A protein surface that mixes aromatic rings, charged side chains and exposed backbone poses a chemical problem: a binder must cover the nonpolar parts while replacing the hydrogen bonds that polar groups lose when water leaves. The surface here belongs to the glutamine amidotransferase subunit of aminodeoxychorismate synthase from Desulfovibrionaceae, and the binder is a 64-residue helical miniprotein. All structures and binding effects described are computed predictions, not laboratory measurements.

Target sequence: MKILLLDNYDSFTRNLEHLLAVSLNTRPRIVPYSAIAQEQPEPWDMIVLSPGPGRPEEYPGYERFLDSGTPVLGICLGMQIINVHFGGKVSRLAGCVHGVADRIVWQGGETDVARYHSLYAAKPAPELLVTAKNADGVPMILEHPTRPVLGFQFHPESFLTTDGGKFIEYACSYFARFA

Starting binder, the initial running best: MTPEEMYEIFKKKFQEYSKKDPDSEDIDALFGYLDYLLFRVVNGLPSDPEIEEKFDELMKKYFN

This is the structural model for those sequences.
């Protein structure tokens, strides 16, 4: 498996690299946002859009990866980029959420996930499915029903997320439906 | 002291500051560095002196 990790200047990137490497038994290639124009989506089995500062509108150039048919997983900011790409909106949360282990209902059970964000998918794009929310209704997972595009608002690579590897396994299972 | 107990101690300090300045990039970085360093401890990974130095510099700037 060949993994491309597109790094939006995030402090969690080394933890995300580790989680991907352990879960998928392969080291991702890390490329900074400033160099994504030099990368092609076709050689890769999975493309990961990292967390990062700011708003999704500050990160042009991801469209060709999202439209390529290559599997794309977006984390935090990366999920917000996915949402905006498909016509959704991102707004500020009423309060900043830093270092919160929040409970989500997912796959018929509850699990704890780490949140570090001030923005959220206030309007999920119409063609995306919201498959997990927290108790306040904040979208935590966005899935495209016909394209291999998946987003997590939370940080599976955080030590606050219970068994973060299960979310990487889920991503692989989801992407396999499009093989 | 467990990594989880250590995290809660620092989190309390950062959250009190964040109430005054919820958009502070330095406080966001402190949260990220702390999670990163504790993730490495929990997973038995080597220390990272570069990130430890960055964490200590910001802690000194805001809390010392």
């Amino acid at each position: 498996m060949k993994i491309l990790l597109l790094d939006n200047y995030d402090s969690f990137t080394r933890n995300l690299e580790h989680l991907l490497a352990v879960s998928l038994n392969t080291r991702p290639r890390i490329v900074p946002y400033s160099a994504i124009a030099q990368e092609q989506p076709e050689p890769w089995d999975m493309i990961v859009l990292s967390p990062g500062p700011g708003r999704p509108e500050e990160y042009p150039g991801y469209e060709r990866f999202l439209d390529s048919g290559t599997p794309v997983l977006g984390i935090c900011l990366g999920m917000q980029i996915i949402n905006v790409h498909f016509g959704g909106k991102v707004s500020r949360l009423a309060g900043c959420v830093h270092g919160v282990a929040d409970r989500i209902v997912w796959q018929g059970g509850e699990t704890d996930v780490a949140r570090y964000h001030s923005l959220y998918a206030a309007k999920p794009a119409p063609e995306l499915l919201v498959t997990a929310k927290n108790a306040d209704g904040v979208p935590m997972i966005l899935e495209h029903p016909t394209r291999p595009v998946l987003g997590f608002q939370f940080h599976p690579e955080s030590f606050l997320t219970t068994d973060g590897g299960k979310f990487i396994e889920y991503a692989c299972s989801y992407f396999a439906r499009f093989a | 002291m467990t990594p989880e107990e250590m995290y809660e101690i620092f989190k309390k300090k950062f959250q009190e500051y964040s109430k005054k300045d919820p958009d502070s990039e330095d406080i966001d970085a402190l949260f990220g560095y702390l999670d990163y360093l504790l993730f490495r401890v929990v997973n038995g990974l080597p220390s990272d002196p570069e990130i430890e130095e960055k964490f200590d510099e910001l802690m000194k700037k805001y809390f010392n």

The first mutant carries K11Y. Lys11, in the binder's first helix, lies against the target's Gly99 and hydrogen-bonds to its backbone. The binder bearing K11Y is predicted to stick far worse than the running best. No reliable complex emerges. A rigid ring probably cannot reach the backbone as a slender, flexible lysine does.

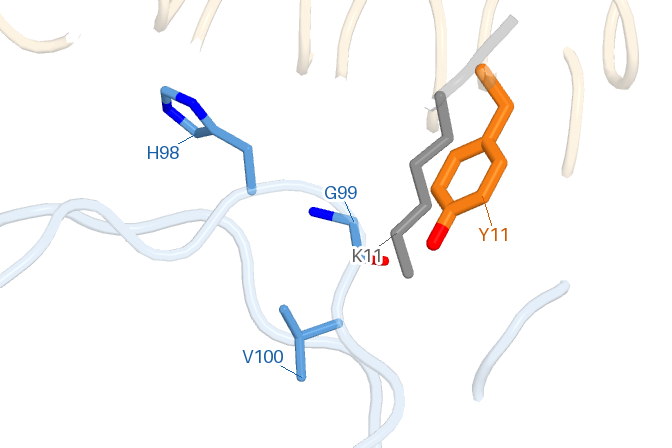
K11Y laid onto the earlier pose near target His98, Gly99 and Val100, with the old side chain gray, the new one orange and target residues blue. Dashes in these pictures mark polar contacts in a single prediction; some don't hold up in repeat predictions, and the text doesn't count them.

E4Q removes a charge from the same helix, where Glu4 grazes the target's Phe159. In the computational screen, it leaves binding about unchanged and is not kept. Gln4 brushes Phe159 and Leu160, and elsewhere binder Asp48 gains a salt bridge to target Arg14. Position 4 seems too peripheral for its charge to matter much.

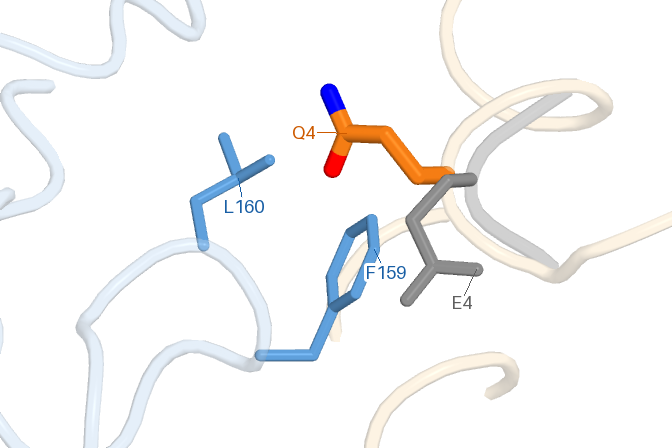
E4Q beside target Phe159 and Leu160.

Y7A truncates a first-helix tyrosine that rests against the target's Gly99, Phe159 and Leu160 and hydrogen-bonds to its Tyr116. The computed verdict is greatly reduced binding. The mutant finds no dependable placement, presumably because a methyl group replaces neither the ring's surface nor its hydroxyl.

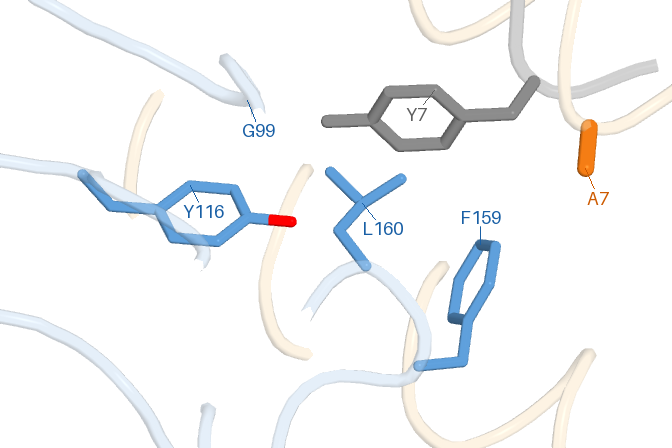
Y7A among target Gly99, Tyr116, Phe159 and Leu160.

The next mutant combines D23Q and F39Y. Asp23, in a loop, forms a salt bridge with the target's Arg92, while Phe39, in the second helix, contacts its Asn15, His18, Glu157 and Phe159. According to the prediction, the pair makes the binder better at holding the target, and both enter the running best. Gln23 hydrogen-bonds to Arg92, and Tyr39 keeps the ring contacts while adding a hydrogen bond to His18. A hydroxyl plausibly suits this partly polar pocket, but the credit cannot be divided.

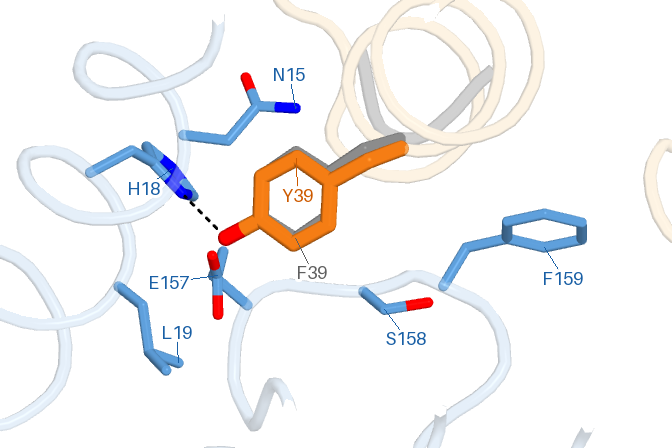
F39Y with target Asn15, His18, Glu157 and Phe159.

Y36Q alters a second-helix tyrosine that lies across the target's Phe12, Arg14 and Asn15, its own backbone hydrogen-bonded to Asn15. With this substitution, the complex is expected to form more readily, so the mutant becomes the running best. Gln36 hydrogen-bonds to the backbone of target Ser11 and Arg14 and nestles against Ser11, Phe12 and Asn15. Its neutral amide, both donor and acceptor, probably satisfies backbone groups that the ring only covered.

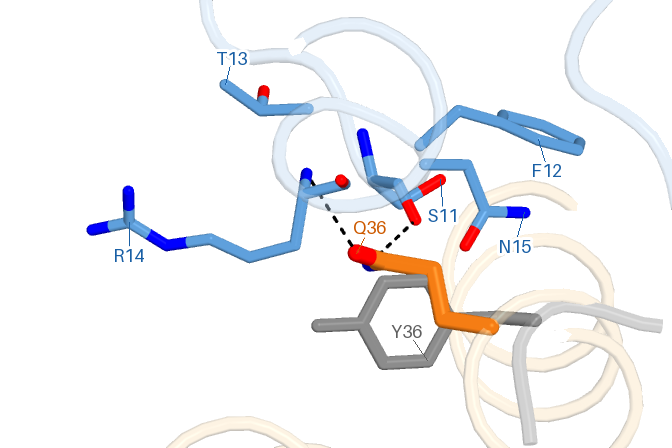
Y36Q beside target residues Ser11 to Asn15.

Y7E and D35G come together. Binder Tyr7 still spans the target's Gly99, Tyr116, Phe159 and Leu160. Asp35, in the second helix, lies by target Phe12 and hydrogen-bonds to Asn15, Tyr116, Ser158 and the backbone of Phe159. Predicted binding trails that of the running best by a wide margin, and no credible complex is found. Either change could be responsible: one puts charge against nonpolar side chains, while the other deletes a polar network and may loosen the helix.

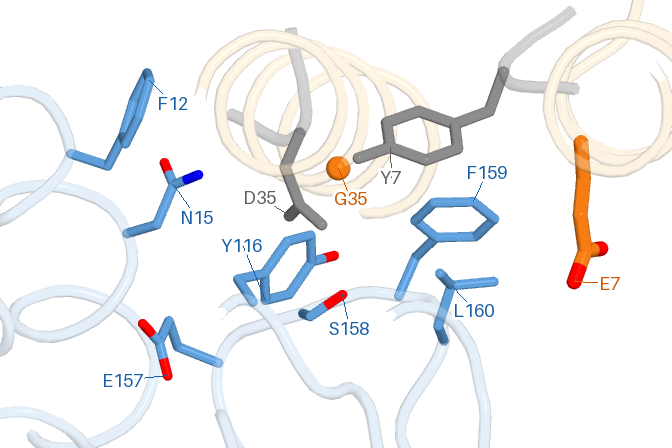
Y7E and D35G with target Phe12, Asn15, Tyr116, Ser158, Phe159 and Leu160.

Y7W enlarges the ring of that same tyrosine, the hydrogen-bond partner of target Tyr116. The binder bearing it is predicted to stick worse than the running best. Trp7 still meets Gly99, Phe159 and Leu160 but loses touch with Tyr116. Taken with the alanine mutant, this suggests that aromatic bulk does part of the job and a well-placed hydroxyl completes it.

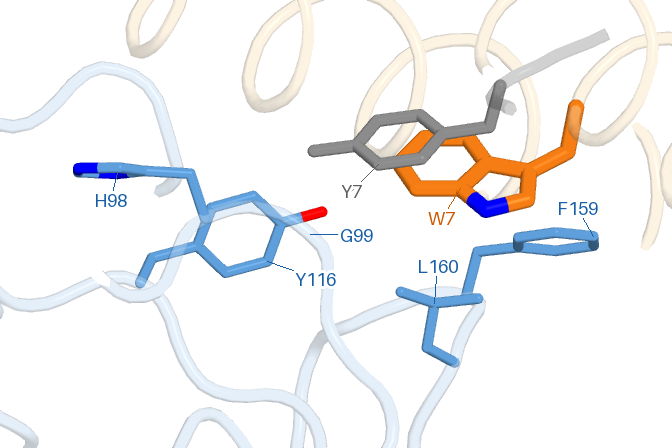
Y7W among target Gly99, Tyr116, Phe159 and Leu160.

F31V shrinks a second-helix residue that leans on the target's His98 and Tyr116. The screen predicts weaker binding. Val31 reaches only His98, and binder Tyr7 loses its packing against Gly99 and Tyr116. A short, branched side chain is probably unable to bridge the two target rings.

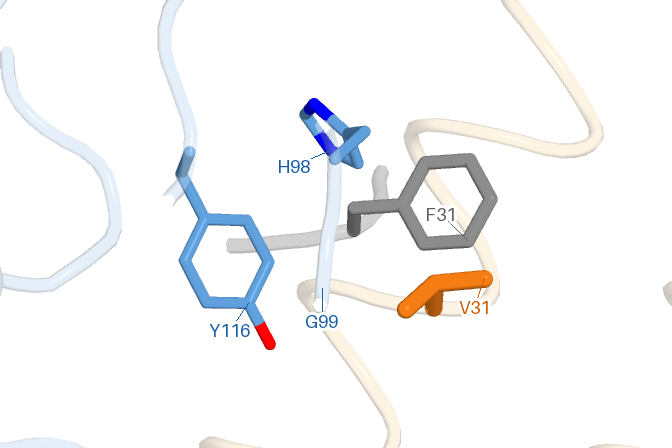
F31V with target His98, Gly99 and Tyr116.

Also in the second helix, I27L changes a residue that skims the target's His98, and the accompanying Y39F removes the hydroxyl bonded to its His18. The computed verdict is sharply reduced binding. Leu27 remains marginal, and Phe39 fills the pocket without the hydrogen bond. That loss is the visible suspect, although an effect of Leu27 cannot be excluded.

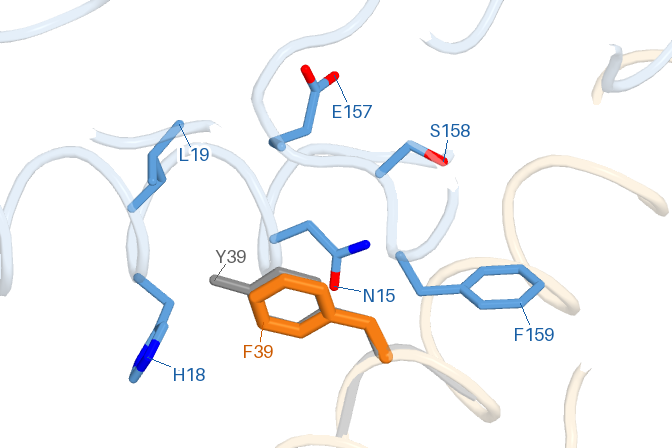
Y39F with target Asn15, His18, Glu157 and Phe159.

L38A trims a second-helix leucine that sits against the target's Phe159. According to the prediction, it makes the binder better at holding the target, and it joins the running best. Ala38 still touches Phe159. Binder Tyr33 gains a backbone-to-backbone hydrogen bond with target Ser11, while Tyr7 gives up packing against Gly99 and Tyr116. The smaller residue may let the helix settle differently, but the contacts do not clearly explain the gain.

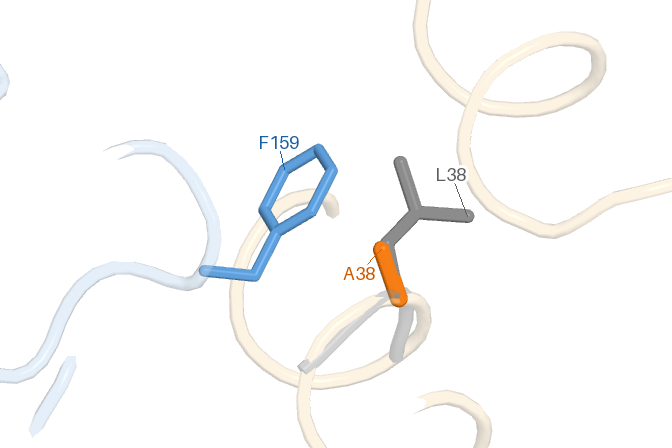
L38A beside target Phe159.

E25Q and Q36E move a negative charge along the second helix. Glu25 rests on the target's Pro53, and Gln36 bonds to the backbone of its Ser11 and Arg14. The complex is expected to form far less readily, and no trustworthy arrangement is obtained. Glutamate cannot donate hydrogen bonds and is costly to bury, which may implicate position 36, though neither substitution is tested alone.

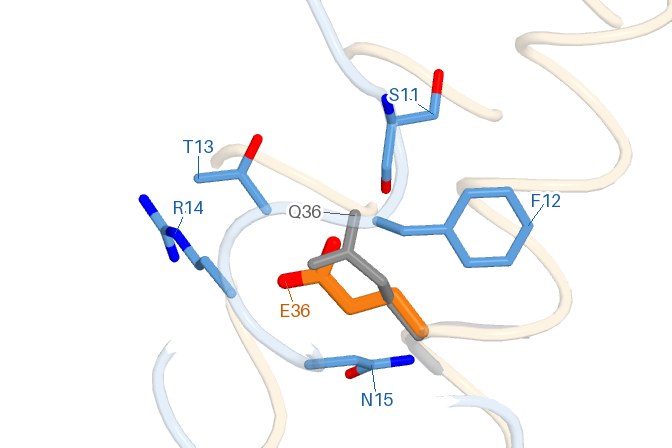
Q36E beside target residues Ser11 to Asn15.

G32Y adds a ring to the second helix where glycine just meets the target's Ser11 and Phe12. It comes with Y39F, which again changes the partner of target His18. Modelled binding falls far behind that of the running best. Tyr32 hydrogen-bonds to target Asp10 and contacts Phe12, Tyr116 and His155, but the binder shifts, and its Tyr7, Lys11 and residue 39 lose their former hydrogen bonds. The added bulk may pry the helix from its seat, although the missing hydroxyl could also contribute.

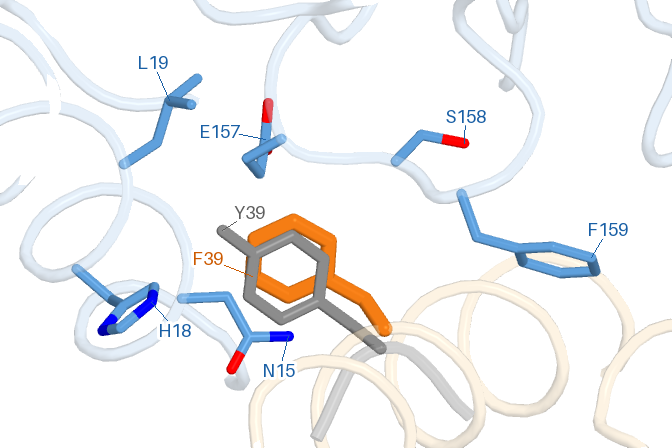
Y39F with target Asn15, His18, Glu157, Ser158 and Phe159.

E4L and A38H both concern the target's Phe159, which binder Glu4 grazes and Ala38 touches directly. The binder bearing them is predicted to stick worse than the running best. Both new side chains contact Phe159, yet binder Asp35 loses its hydrogen bond to that residue's backbone and Tyr7 leaves target Leu160. Crowding is a plausible cause, consistent with alanine outperforming leucine at position 38, but the blame cannot be assigned.

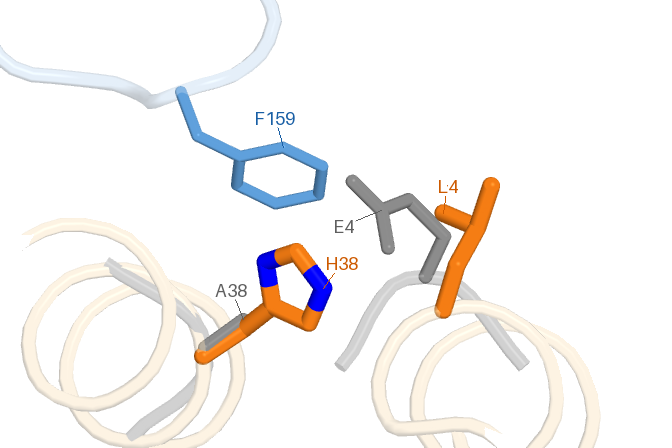
E4L and A38H around target Phe159.

K11E reverses the charge of the lysine bonded to the backbone of target Gly99, and V42L enlarges a second-helix valine at the fringe of target Phe159. The screen predicts much weaker binding and yields no convincing complex. Glutamate cannot donate to a backbone carbonyl as lysine can, though Leu42 might also crowd the interface.

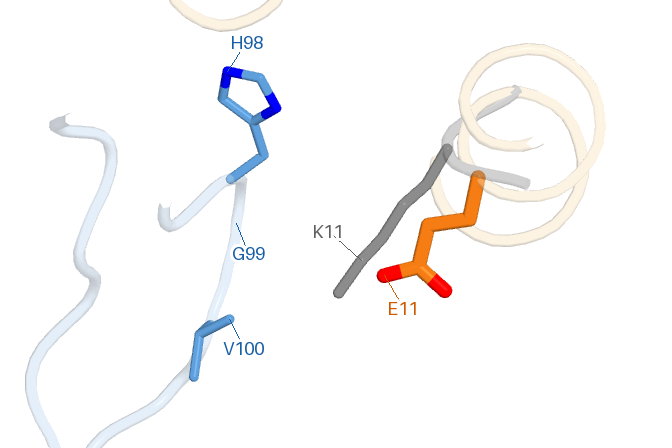
K11E laid onto the earlier pose near target His98, Gly99 and Val100.

E25A and D28L remove acids from the second helix, where Glu25 contacts the target's Pro53 and Asp28 hydrogen-bonds to its His98. The computed verdict is essentially unchanged binding, and neither is kept. Ala25 nearly loses Pro53, but Leu28 covers both Pro53 and His98, and binder Gln15 and Ser18 gain hydrogen bonds to His98. Some contact with target Ser11 disappears, so gains and losses appear to balance.

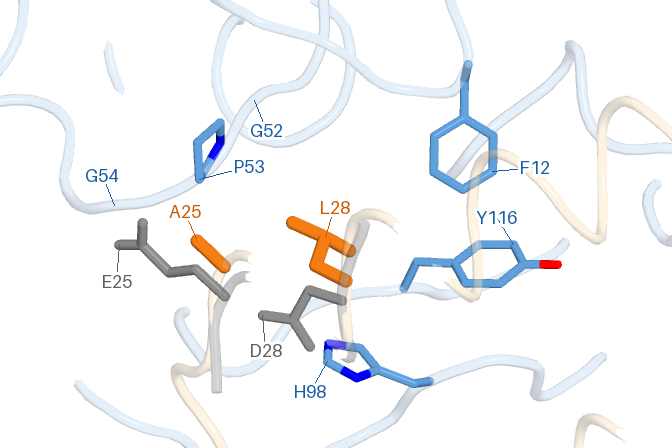
E25A and D28L near target Pro53 and His98.

L45S changes a loop leucine that lies against the target's His18. According to the prediction, it makes the binder far worse at holding the target. Ser45 scarcely reaches His18, and binder Tyr33 and Gln36 lose interactions with target Ser11. The leucine probably provides a nonpolar cover for the histidine that steadies this end of the interface.

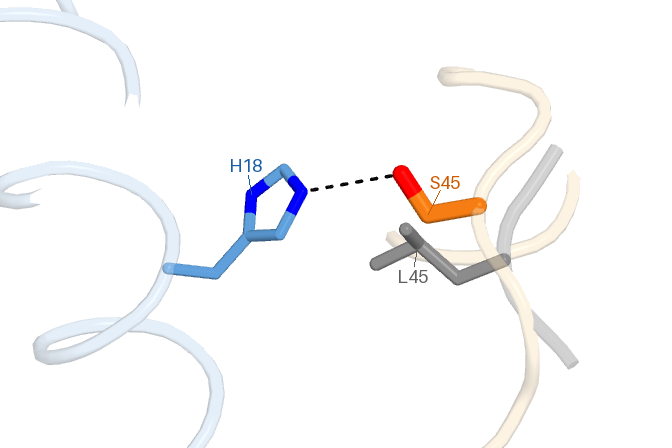
L45S beside target His18.

K11R and Q36Y replace side chains that bond to target backbone, Lys11 at Gly99 and Gln36 at Ser11 and Arg14. The complex is expected to form much less readily. Arg11 only brushes target Gly99 and Val100, while Tyr36 returns to its old place across Phe12, Arg14 and Asn15. Neither preserves those hydrogen bonds. Tyrosine has already fared worse than glutamine here, so the share due to arginine is uncertain.

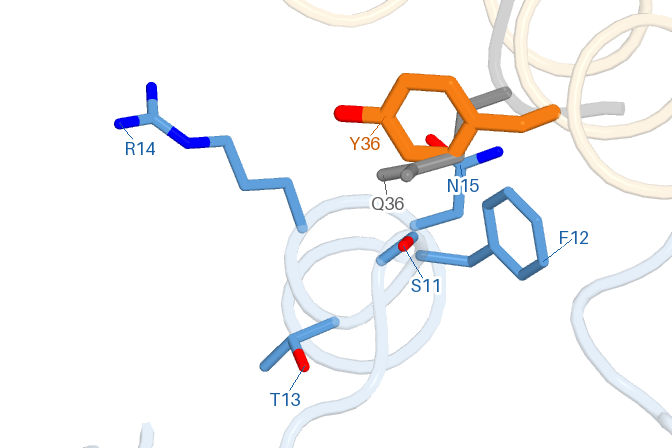
Q36Y beside target residues Ser11 to Asn15.

Q36L replaces the same glutamine with a hydrocarbon, and I51H alters a third-helix isoleucine resting against the target's Arg14. Predicted binding lags far behind that of the running best. The binder shifts, Leu36 contacts target Ser11 and Phe12 without the amide's hydrogen bonds, and His51 leaves Arg14. Binder Tyr7 and Lys11 also lose hydrogen bonds. Unsatisfied backbone groups and lost packing could each contribute.

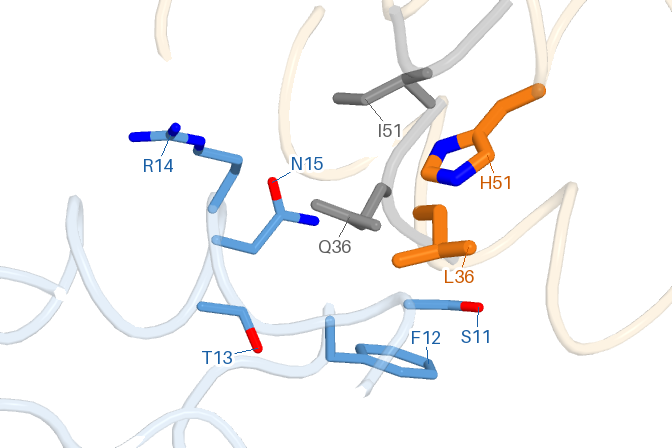
Q36L and I51H near target residues Ser11 to Asn15.

The best design overall carries D23Q, Y36Q, L38A and F39Y. It is predicted to bind far better than the starting binder, with a confidently modelled interface.

Final sequence: MTPEEMYEIFKKKFQEYSKKDPQSEDIDALFGYLDQLAYRVVNGLPSDPEIEEKFDELMKKYFN

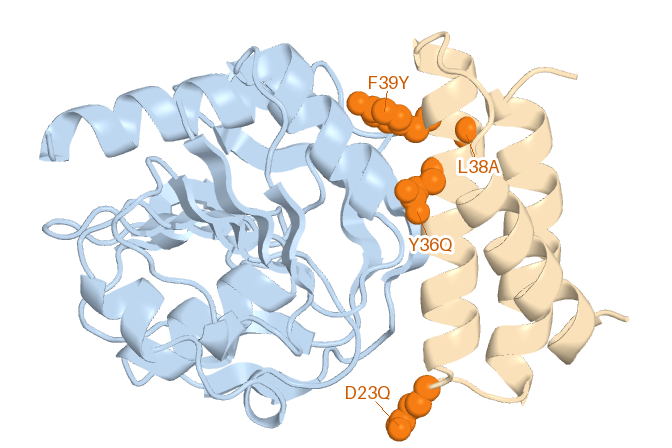
The final complex, with the target pale blue, the binder pale orange and side chains that differ from the start as orange spheres.

Against this target, the predictions favor side chains that pair close packing with well-placed hydrogen bonds. In the binder's first helix, they favor tyrosine at 7 for target Tyr116, Phe159 and Leu160, and lysine at 11 for the Gly99 backbone. In the second, they favor phenylalanine at 31 across His98 and Tyr116, a neutral amide at 36 for the Ser11 and Arg14 backbone, and a small residue at 38 beside Phe159. Leucine at 45 covers His18. The better designs also have Asp35 in its polar network and Tyr39 bonded to His18, though neither is tested alone.

Binder positions 4, 25 and 28 appear more tolerant. The predictions discourage shrinking residues 7, 31 or 45 and, less certainly, adding bulk at 32 or around target Phe159. They also argue against replacing a side chain that bonds to the target's backbone with one whose chemistry or shape cannot keep that bond.